# A minibinder for a betaproteobacterial DNA transformation protein

The binder covered a surface of strands and loops on a DNA transformation protein from Betaproteobacteria, where exposed aromatic side chains lay beside basic residues and the end of a helix. Structures and binding changes alike are computational predictions, not experimental observations.

Target sequence: MSASAEFVSHVRELLAPIGPLGGGRFFGGHAIKHHGNQFAMVMGNTLYFRVSEGSLPDFEKRGCQPFTYSTKNGIVQVRKYYAAPDDLLDDPRELVSWARHAIHAAQES

Starting binder: SKYFEKLSPEAKKMVEKYYKKFMKYILDDKKKEEAAEEFLKAYEKLKEENPDDPELEGKLLLVYLDVLDEVKRVRRKLKQ

Folding the sequences together gives this model.
């Protein structure tokens, strides 16, 4: 559940067009915030976006999965956060677009 | 969250303490952010003191996210 510092820096650079981003350590990962609201997080080498009822179908049709972690007692799902489609990291404009939707999802929650 | 009832008494007290702080500072973004940072520091200390509870992190994460959403809902109603 730890976040890669190199990957976190890369994601924050890609999201620079949004403006100032906050965040820090967050339950073994790294939180990403806009105006104090967390809309994304990095766990390991995976970026997760906050979803809403309105945005969830966009993630599901791409086959994106919720953040999960394994314990000896089973898998725990964090269904408020879904992995960003992998191809977005190669498409900064689209990544920023999905991040803006995650910002709205976090505000709507 | 269903995970709140599965927390240890110590973890429940910590969640309740910071829930009250978030509500007290519902309209004060700076103090609310300071409380959130205090909560995360308290969580790290609790994790260090309970190395034999591998589910502590996941349970607290789920509960914390629910608390943040509730705080946002209350704040929106107050600003309408």
């Amino acid at each position: 559940m730890s976040a890669s510092a190199e990957f976190v820096s890369h994601v924050r650079e890609l999201l620079a067009p949004i403006g100032p981003l906050g965040g820090g350590r967050f339950f073994g990962g790294h939180a990403i915030k806009h105006h104090g609201n967390q809309f994304a997080m990095v766990m390991g080498n995976t970026l997760y976006f906050r979803v809403s009822e309105g945005s969830l179908p966009d993630f599901e049709k791409r086959g994106c999965q919720p953040f999960t972690y394994s314990t000896k007692n089973g898998i725990v799902q964090v269904r408020k956060y879904y992995a960003a489609p992998d191809d977005l990291l190669d498409d900064p404009r689209e990544l920023v677009s999905w991040a803006r939707h995650a910002i709205h999802a976090a505000q709507e929650s | 969250s269903k995970y709140f009832e599965k927390l240890s008494p110590e973890a429940k007290k910590m969640v309740e303490k910071y829930y009250k702080k978030f509500m007290k500072y519902i309209l004060d973004d700076k103090k609310k952010e300071e409380a959130a940072e205090e909560f995360l520091k308290a969580y790290e200390k609790l994790k260090e003191e309970n190395p034999d509870d591998p589910e502590l992190e996941g349970k607290l994460l789920l509960v914390y996210l629910d608390v943040l959403d509730e705080v946002k809902r209350v704040r929106r109603k107050l600003k309408q």

The 80-residue binder faced the target with its third and fourth helices. Each candidate was made from, and compared with, the best design so far, called the reference.

## 1. D69Q

Binder D69, on helix 4, formed salt bridges with target R50 and K80 and a hydrogen bond with S109. Glutamine was predicted to impair binding severely. The complex could not be modelled reliably, which suggested that this basic patch needed a negative partner.

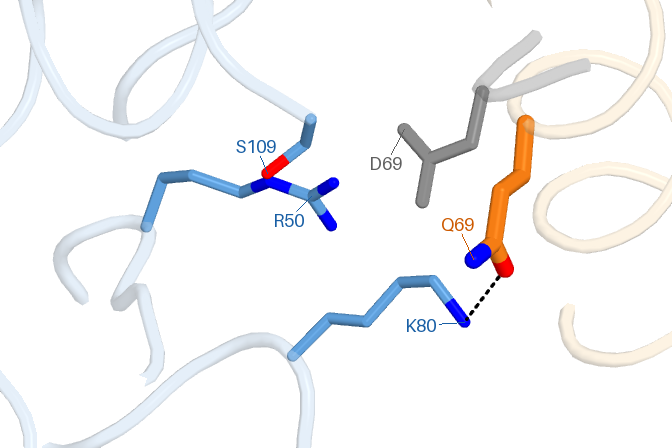
D69Q beside target R50, K80 and S109, with the old side chain gray, the new one orange and target residues blue. The close-ups each come from a single predicted structure, whose polar contacts are dashed; the text goes by what most predictions agree on, which may be fewer bonds.

## 2. L65Y and D69V

Binder L65 lay against target Y81, its backbone hydrogen-bonded to K80, one of D69's salt-bridge partners. The calculation strongly disfavored the pair. No dependable binding mode emerged; losing the charge may have been enough, but the tyrosine's share could not be separated.

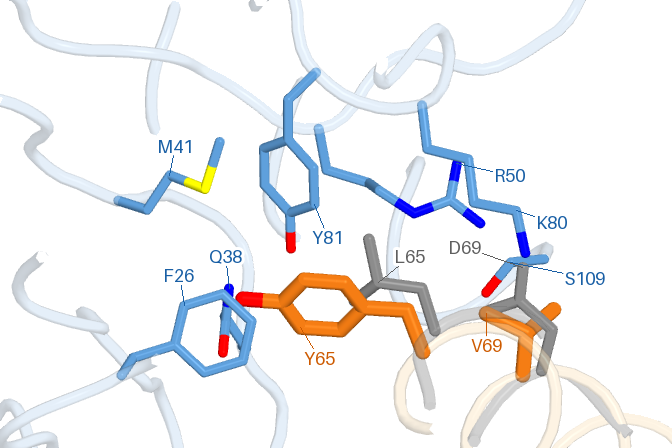
L65Y and D69V laid onto the earlier pose, near target R50, K80 and Y81.

## 3. L61P

On helix 4, L61 nestled among target F26, F27 and F67. Proline left predicted binding about the same. It kept only F27, but new backbone hydrogen bonds, from binder P51 to target K72 and binder E57 to target Y69, may have offset the lost packing.

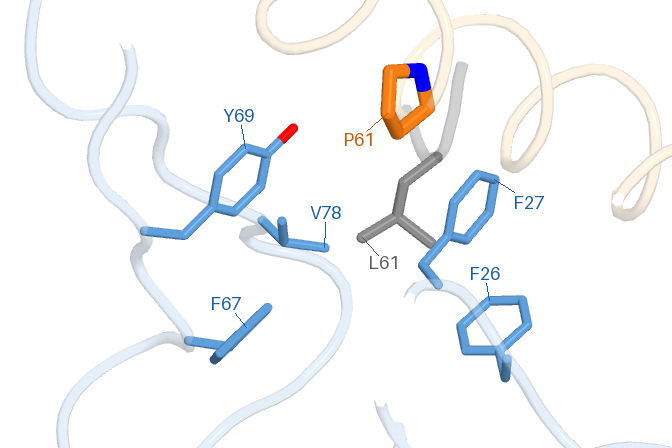
L61P with target F26, F27 and F67.

## 4. L61M

The same leucine, among its phenylalanine partners, became methionine. This mutation was expected to enhance affinity, and the candidate became the reference. M61 kept those partners and added target M41, Y69 and V78, probably because a longer, flexible chain filled the hydrophobic hollow more fully.

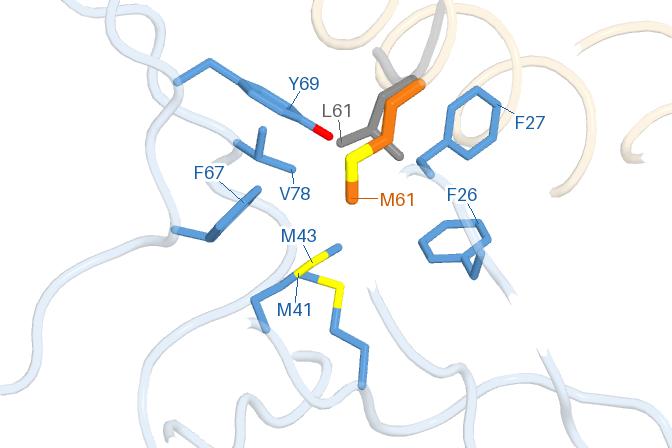
L61M among target F26, F27, M41, F67, Y69 and V78.

## 5. L65I

Binder L65 now touched target F26 as well as Y81 and K80. Isoleucine ranked about level and was not kept. Only the Y81 contact remained, so the others apparently contributed little.

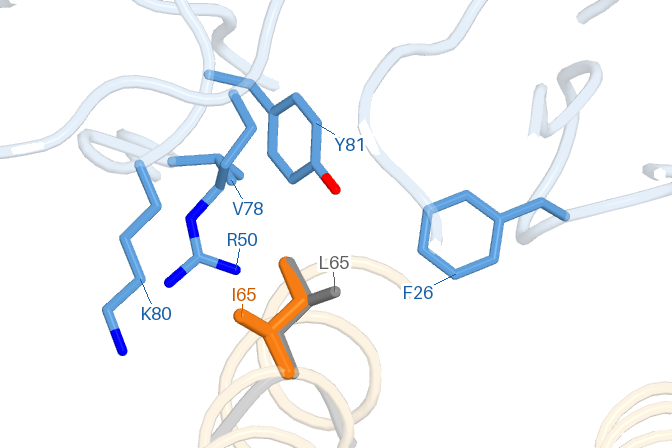
L65I near target F26, K80 and Y81.

## 6. L62P

Within helix 4, L62 rested on target V78. Proline was predicted to diminish binding sharply, and the binder could no longer be placed with confidence. Distortion of the helix was a plausible cause, although the tolerance of proline at 61 meant that any such effect depended on the exact position.

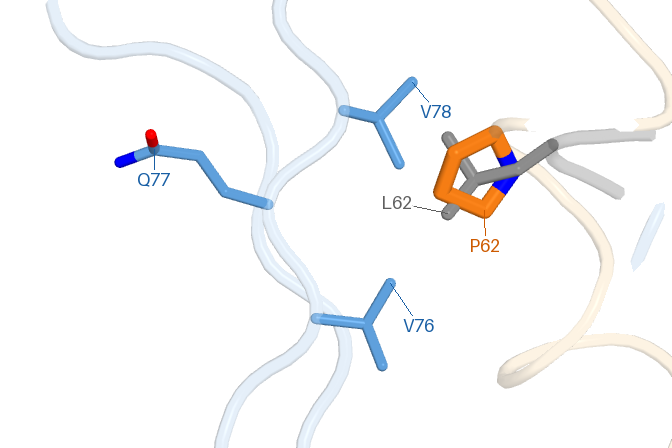
L62P beside target V76, Q77 and V78.

## 7. E55Y

Near the start of helix 4, E55 touched target T71 and hydrogen-bonded to N73. The tyrosine candidate ranked worse. It retained T71 but lost the hydrogen bond, and binder D69 lost contact with target S109. The bulky ring probably suited this polar loop less well.

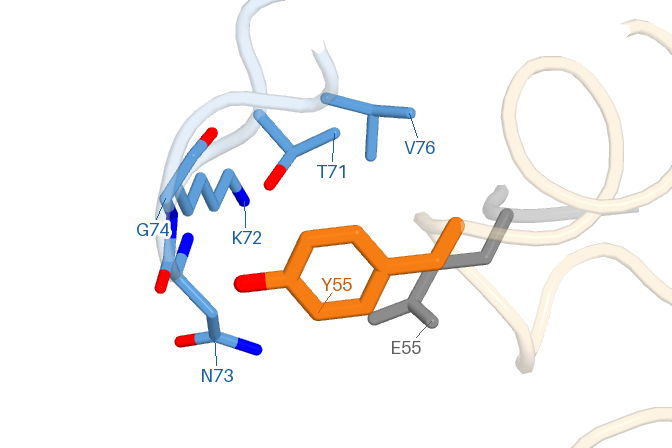
E55Y with target T71, K72 and N73.

## 8. E57V

Binder E57 lay against target F27 and Y69 and accepted a hydrogen bond from the G28 backbone. Valine was expected to reduce affinity. Only Y69 stayed in contact; the lost interactions, or the poor fit of a beta-branched residue in a helix, could have been responsible.

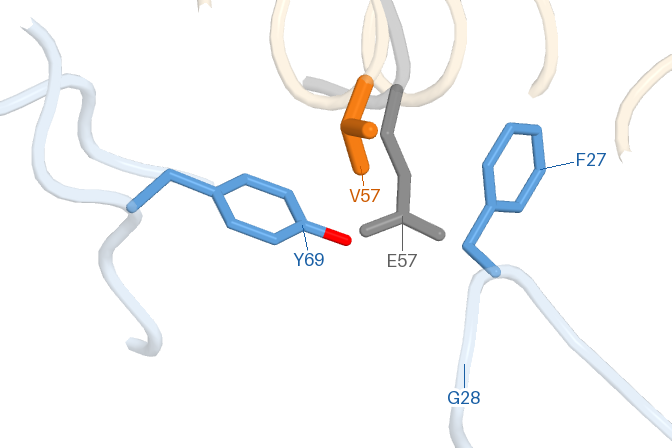
E57V beside target F27, G28 and Y69.

## 9. G58V and K72M

Binder G58 only grazed target Y69. Farther along helix 4, K72 hydrogen-bonded to the target's A106 backbone while sitting near the like-charged R50. Together, the mutations made little difference to predicted affinity. V58 packed against target Y69 and V76, while M72 traded its hydrogen bond for contact with target N37, so a gain and a loss may have cancelled.

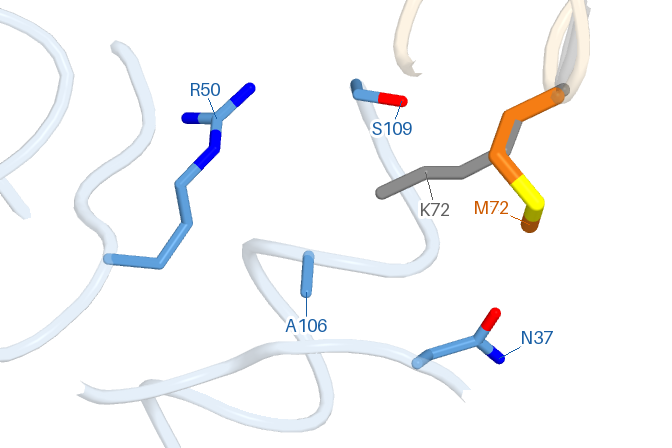
K72M, one of the paired mutations, near target N37, R50 and A106.

## 10. K72M

Here binder K72, with its bond to target A106, was replaced alone. The calculation disfavored the change. Methionine again met target N37, while binder E55 lost its bond to target N73 and M61 lost target V78. Relieving the repulsion apparently did not repay these losses, and by comparison G58V had probably been compensating in the previous candidate.

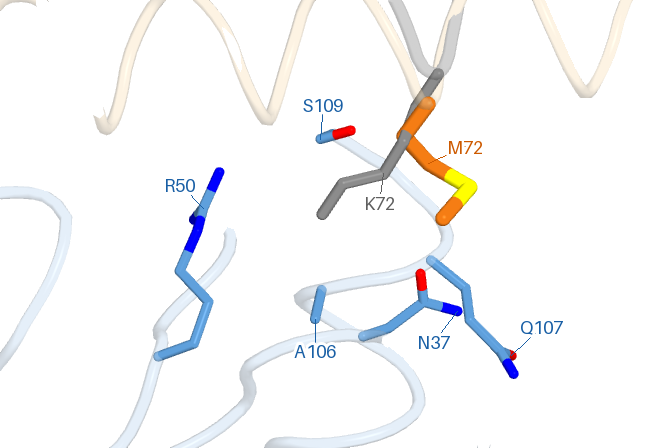
K72M with target N37, R50, A106 and Q107.

## 11. Y43I and G58A

Y43, on helix 3, leaned on target F27, while G58 had no side chain to offer target Y69. The pair was predicted to improve binding and was carried forward with M61 as the new reference. I43 kept F27, A58 reached target Y69 and V76, and binder P54 gained target T71, although some contacts disappeared, including binder E57's bond to target G28. Filling the space at 58 was an attractive explanation, consistent with G58V, but neither mutation was tested alone.

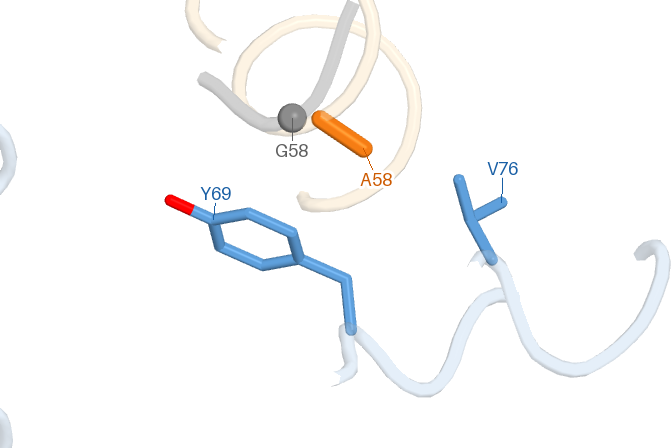
G58A beside target Y69 and V76.

## 12. L40Q and E57A

L40, on helix 3, covered target F26 and F27, and binder E57 now touched only target Y69. This candidate ranked far worse. Q40 held F26 but lost F27, while A57 kept Y69. Uncovering F27 may have contributed, though the contact changes seemed modest for so large a drop.

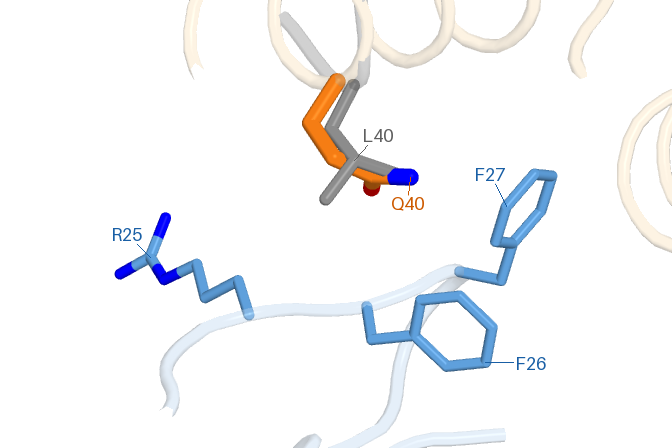
L40Q near target R25, F26 and F27.

## 13. D69Q

In the current reference, D69 still paired with target R50 and K80. A large reduction in affinity was expected with glutamine. Q69 hydrogen-bonded to K80, but both salt bridges were gone, as was binder R76's bond to the target's Q107 backbone. A neutral amide seemed unable to stand in for the carboxylate.

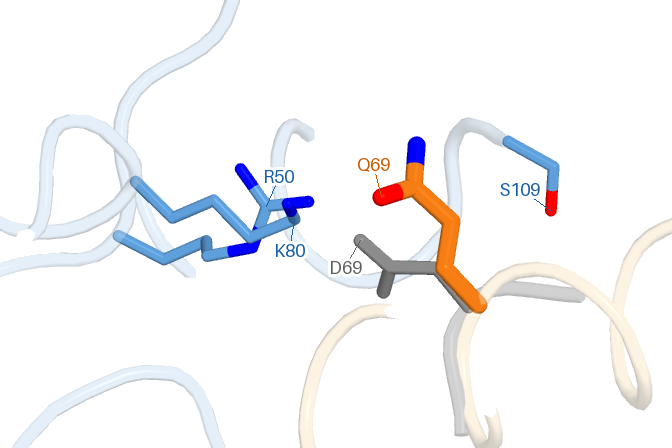
D69Q with target R50, K80 and S109.

## 14. L60F and L65Y

These helix 4 leucines touched target F27 and Y81, respectively. The aromatic replacements were heavily disfavored by the calculation. F60 scarcely reached F27, whereas Y65 contacted target F26, K80 and Y81, hydrogen-bonding to the last. However, the salt bridges from binder D66 to target K80 and binder D69 to target R50 broke, and binder L62 left target V78. The added bulk may have displaced the helix, though neither ring could be blamed individually.

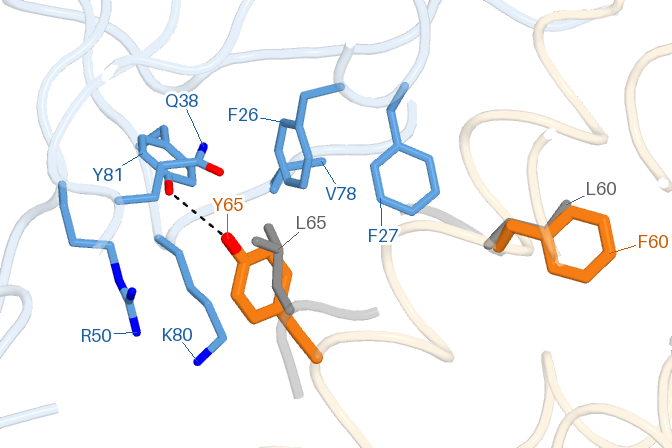
L60F and L65Y near target F26, F27, K80 and Y81.

## 15. L40Q and P54G

Binder L40 sat on target F26 and F27, and binder P54 on target T71. Predicted binding was essentially unchanged. G54 made only glancing contact, but Q40 kept both rings, reached target R25 and hydrogen-bonded to the F27 backbone, perhaps making up for its greater polarity.

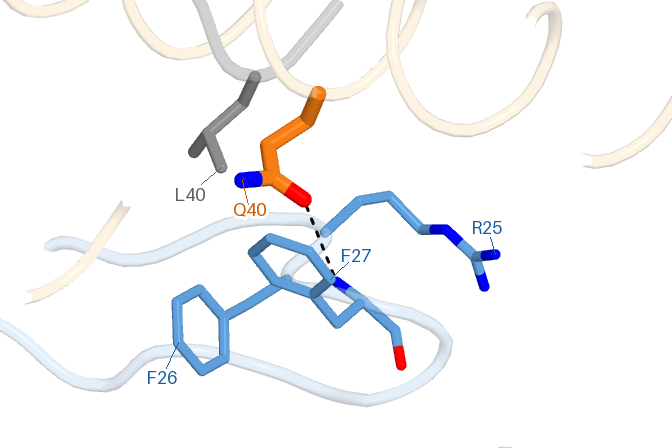
L40Q beside target R25, F26 and F27.

## 16. L40Q and K41E

The replacement of L40, over target F26 and F27, was paired with one at binder K41, which had no persistent target contact. The calculation neither favored nor disfavored the result. Q40 again bonded to the F27 backbone, and E41 formed a salt bridge with target R25. These new polar interactions may only have repaid the cost of shedding water.

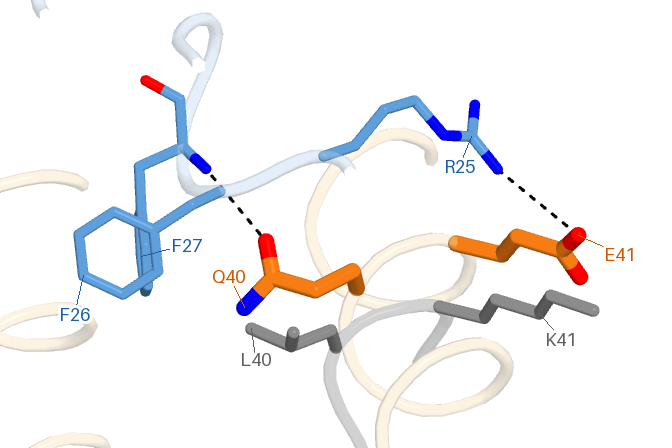
L40Q and K41E with target R25, F26 and F27.

## 17. E57A

Binder E57, resting against target Y69, was shortened with no accompanying mutation. The candidate ranked alongside the reference. Alanine kept Y69, and binder K47 picked up target F27. Unlike valine, alanine suits a helix, and this reference had no G28 bond to lose. The drop in candidate 12 therefore seemed to arise from the combination with L40Q.

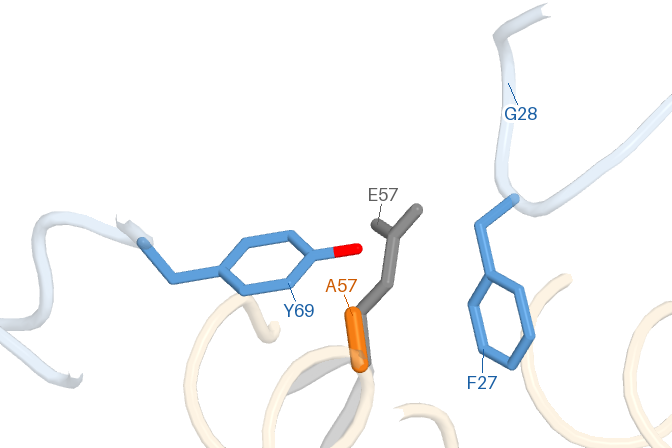
E57A near target F27, G28 and Y69.

## 18. P54G and K59F

Binder P54 contacted target T71, while K59 had no stable partner on the target. No appreciable change in affinity was predicted. G54 just brushed T71 and F59 hardly met target V76, suggesting that the proline contact was dispensable and that the new ring found little to cover.

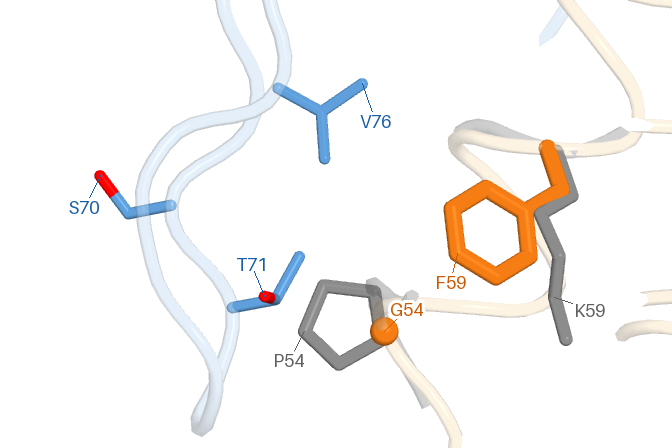
P54G and K59F beside target S70, T71 and V76.

## The final design and what this target wants

Candidate 11 was the best overall. It carried Y43I, G58A and L61M, had a confidently modelled interface, and ranked far better than the starting binder.

Final sequence: SKYFEKLSPEAKKMVEKYYKKFMKYILDDKKKEEAAEEFLKAIEKLKEENPDDPELEAKLMLVYLDVLDEVKRVRRKLKQ

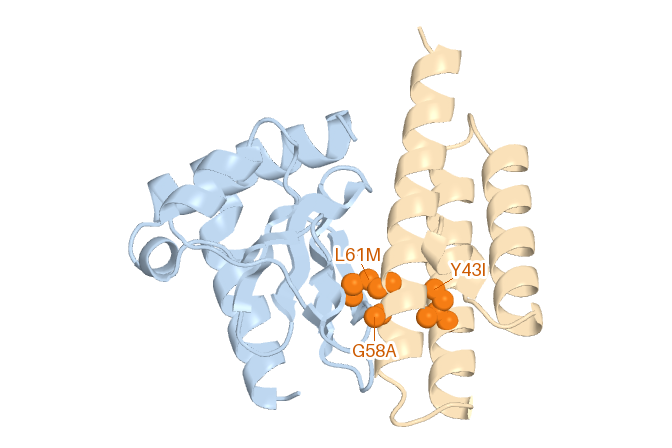
The final complex, with the target pale blue, the binder pale orange and the side chains changed by Y43I, G58A and L61M as orange spheres.

The predictions favored a nonpolar face over target F26, F27, F67, Y69 and V78, centered on a flexible methionine at binder position 61 and supported by L40, I43, L60, L62 and Y64. A small aliphatic side chain at 58 appeared useful against target Y69 and V76, although that evidence came from paired mutations. Leucine or isoleucine served at 65.

Around this core, the clearest preference was for a negative charge at binder position 69, facing target R50 and K80. The hydrogen-bonding binder residues E55 and K72 were also favored over tyrosine and methionine, respectively. The calculations argued against neutralizing 69, placing proline at 62 or valine at 57, introducing aromatic rings at 60 and 65 together, and combining L40Q with E57A.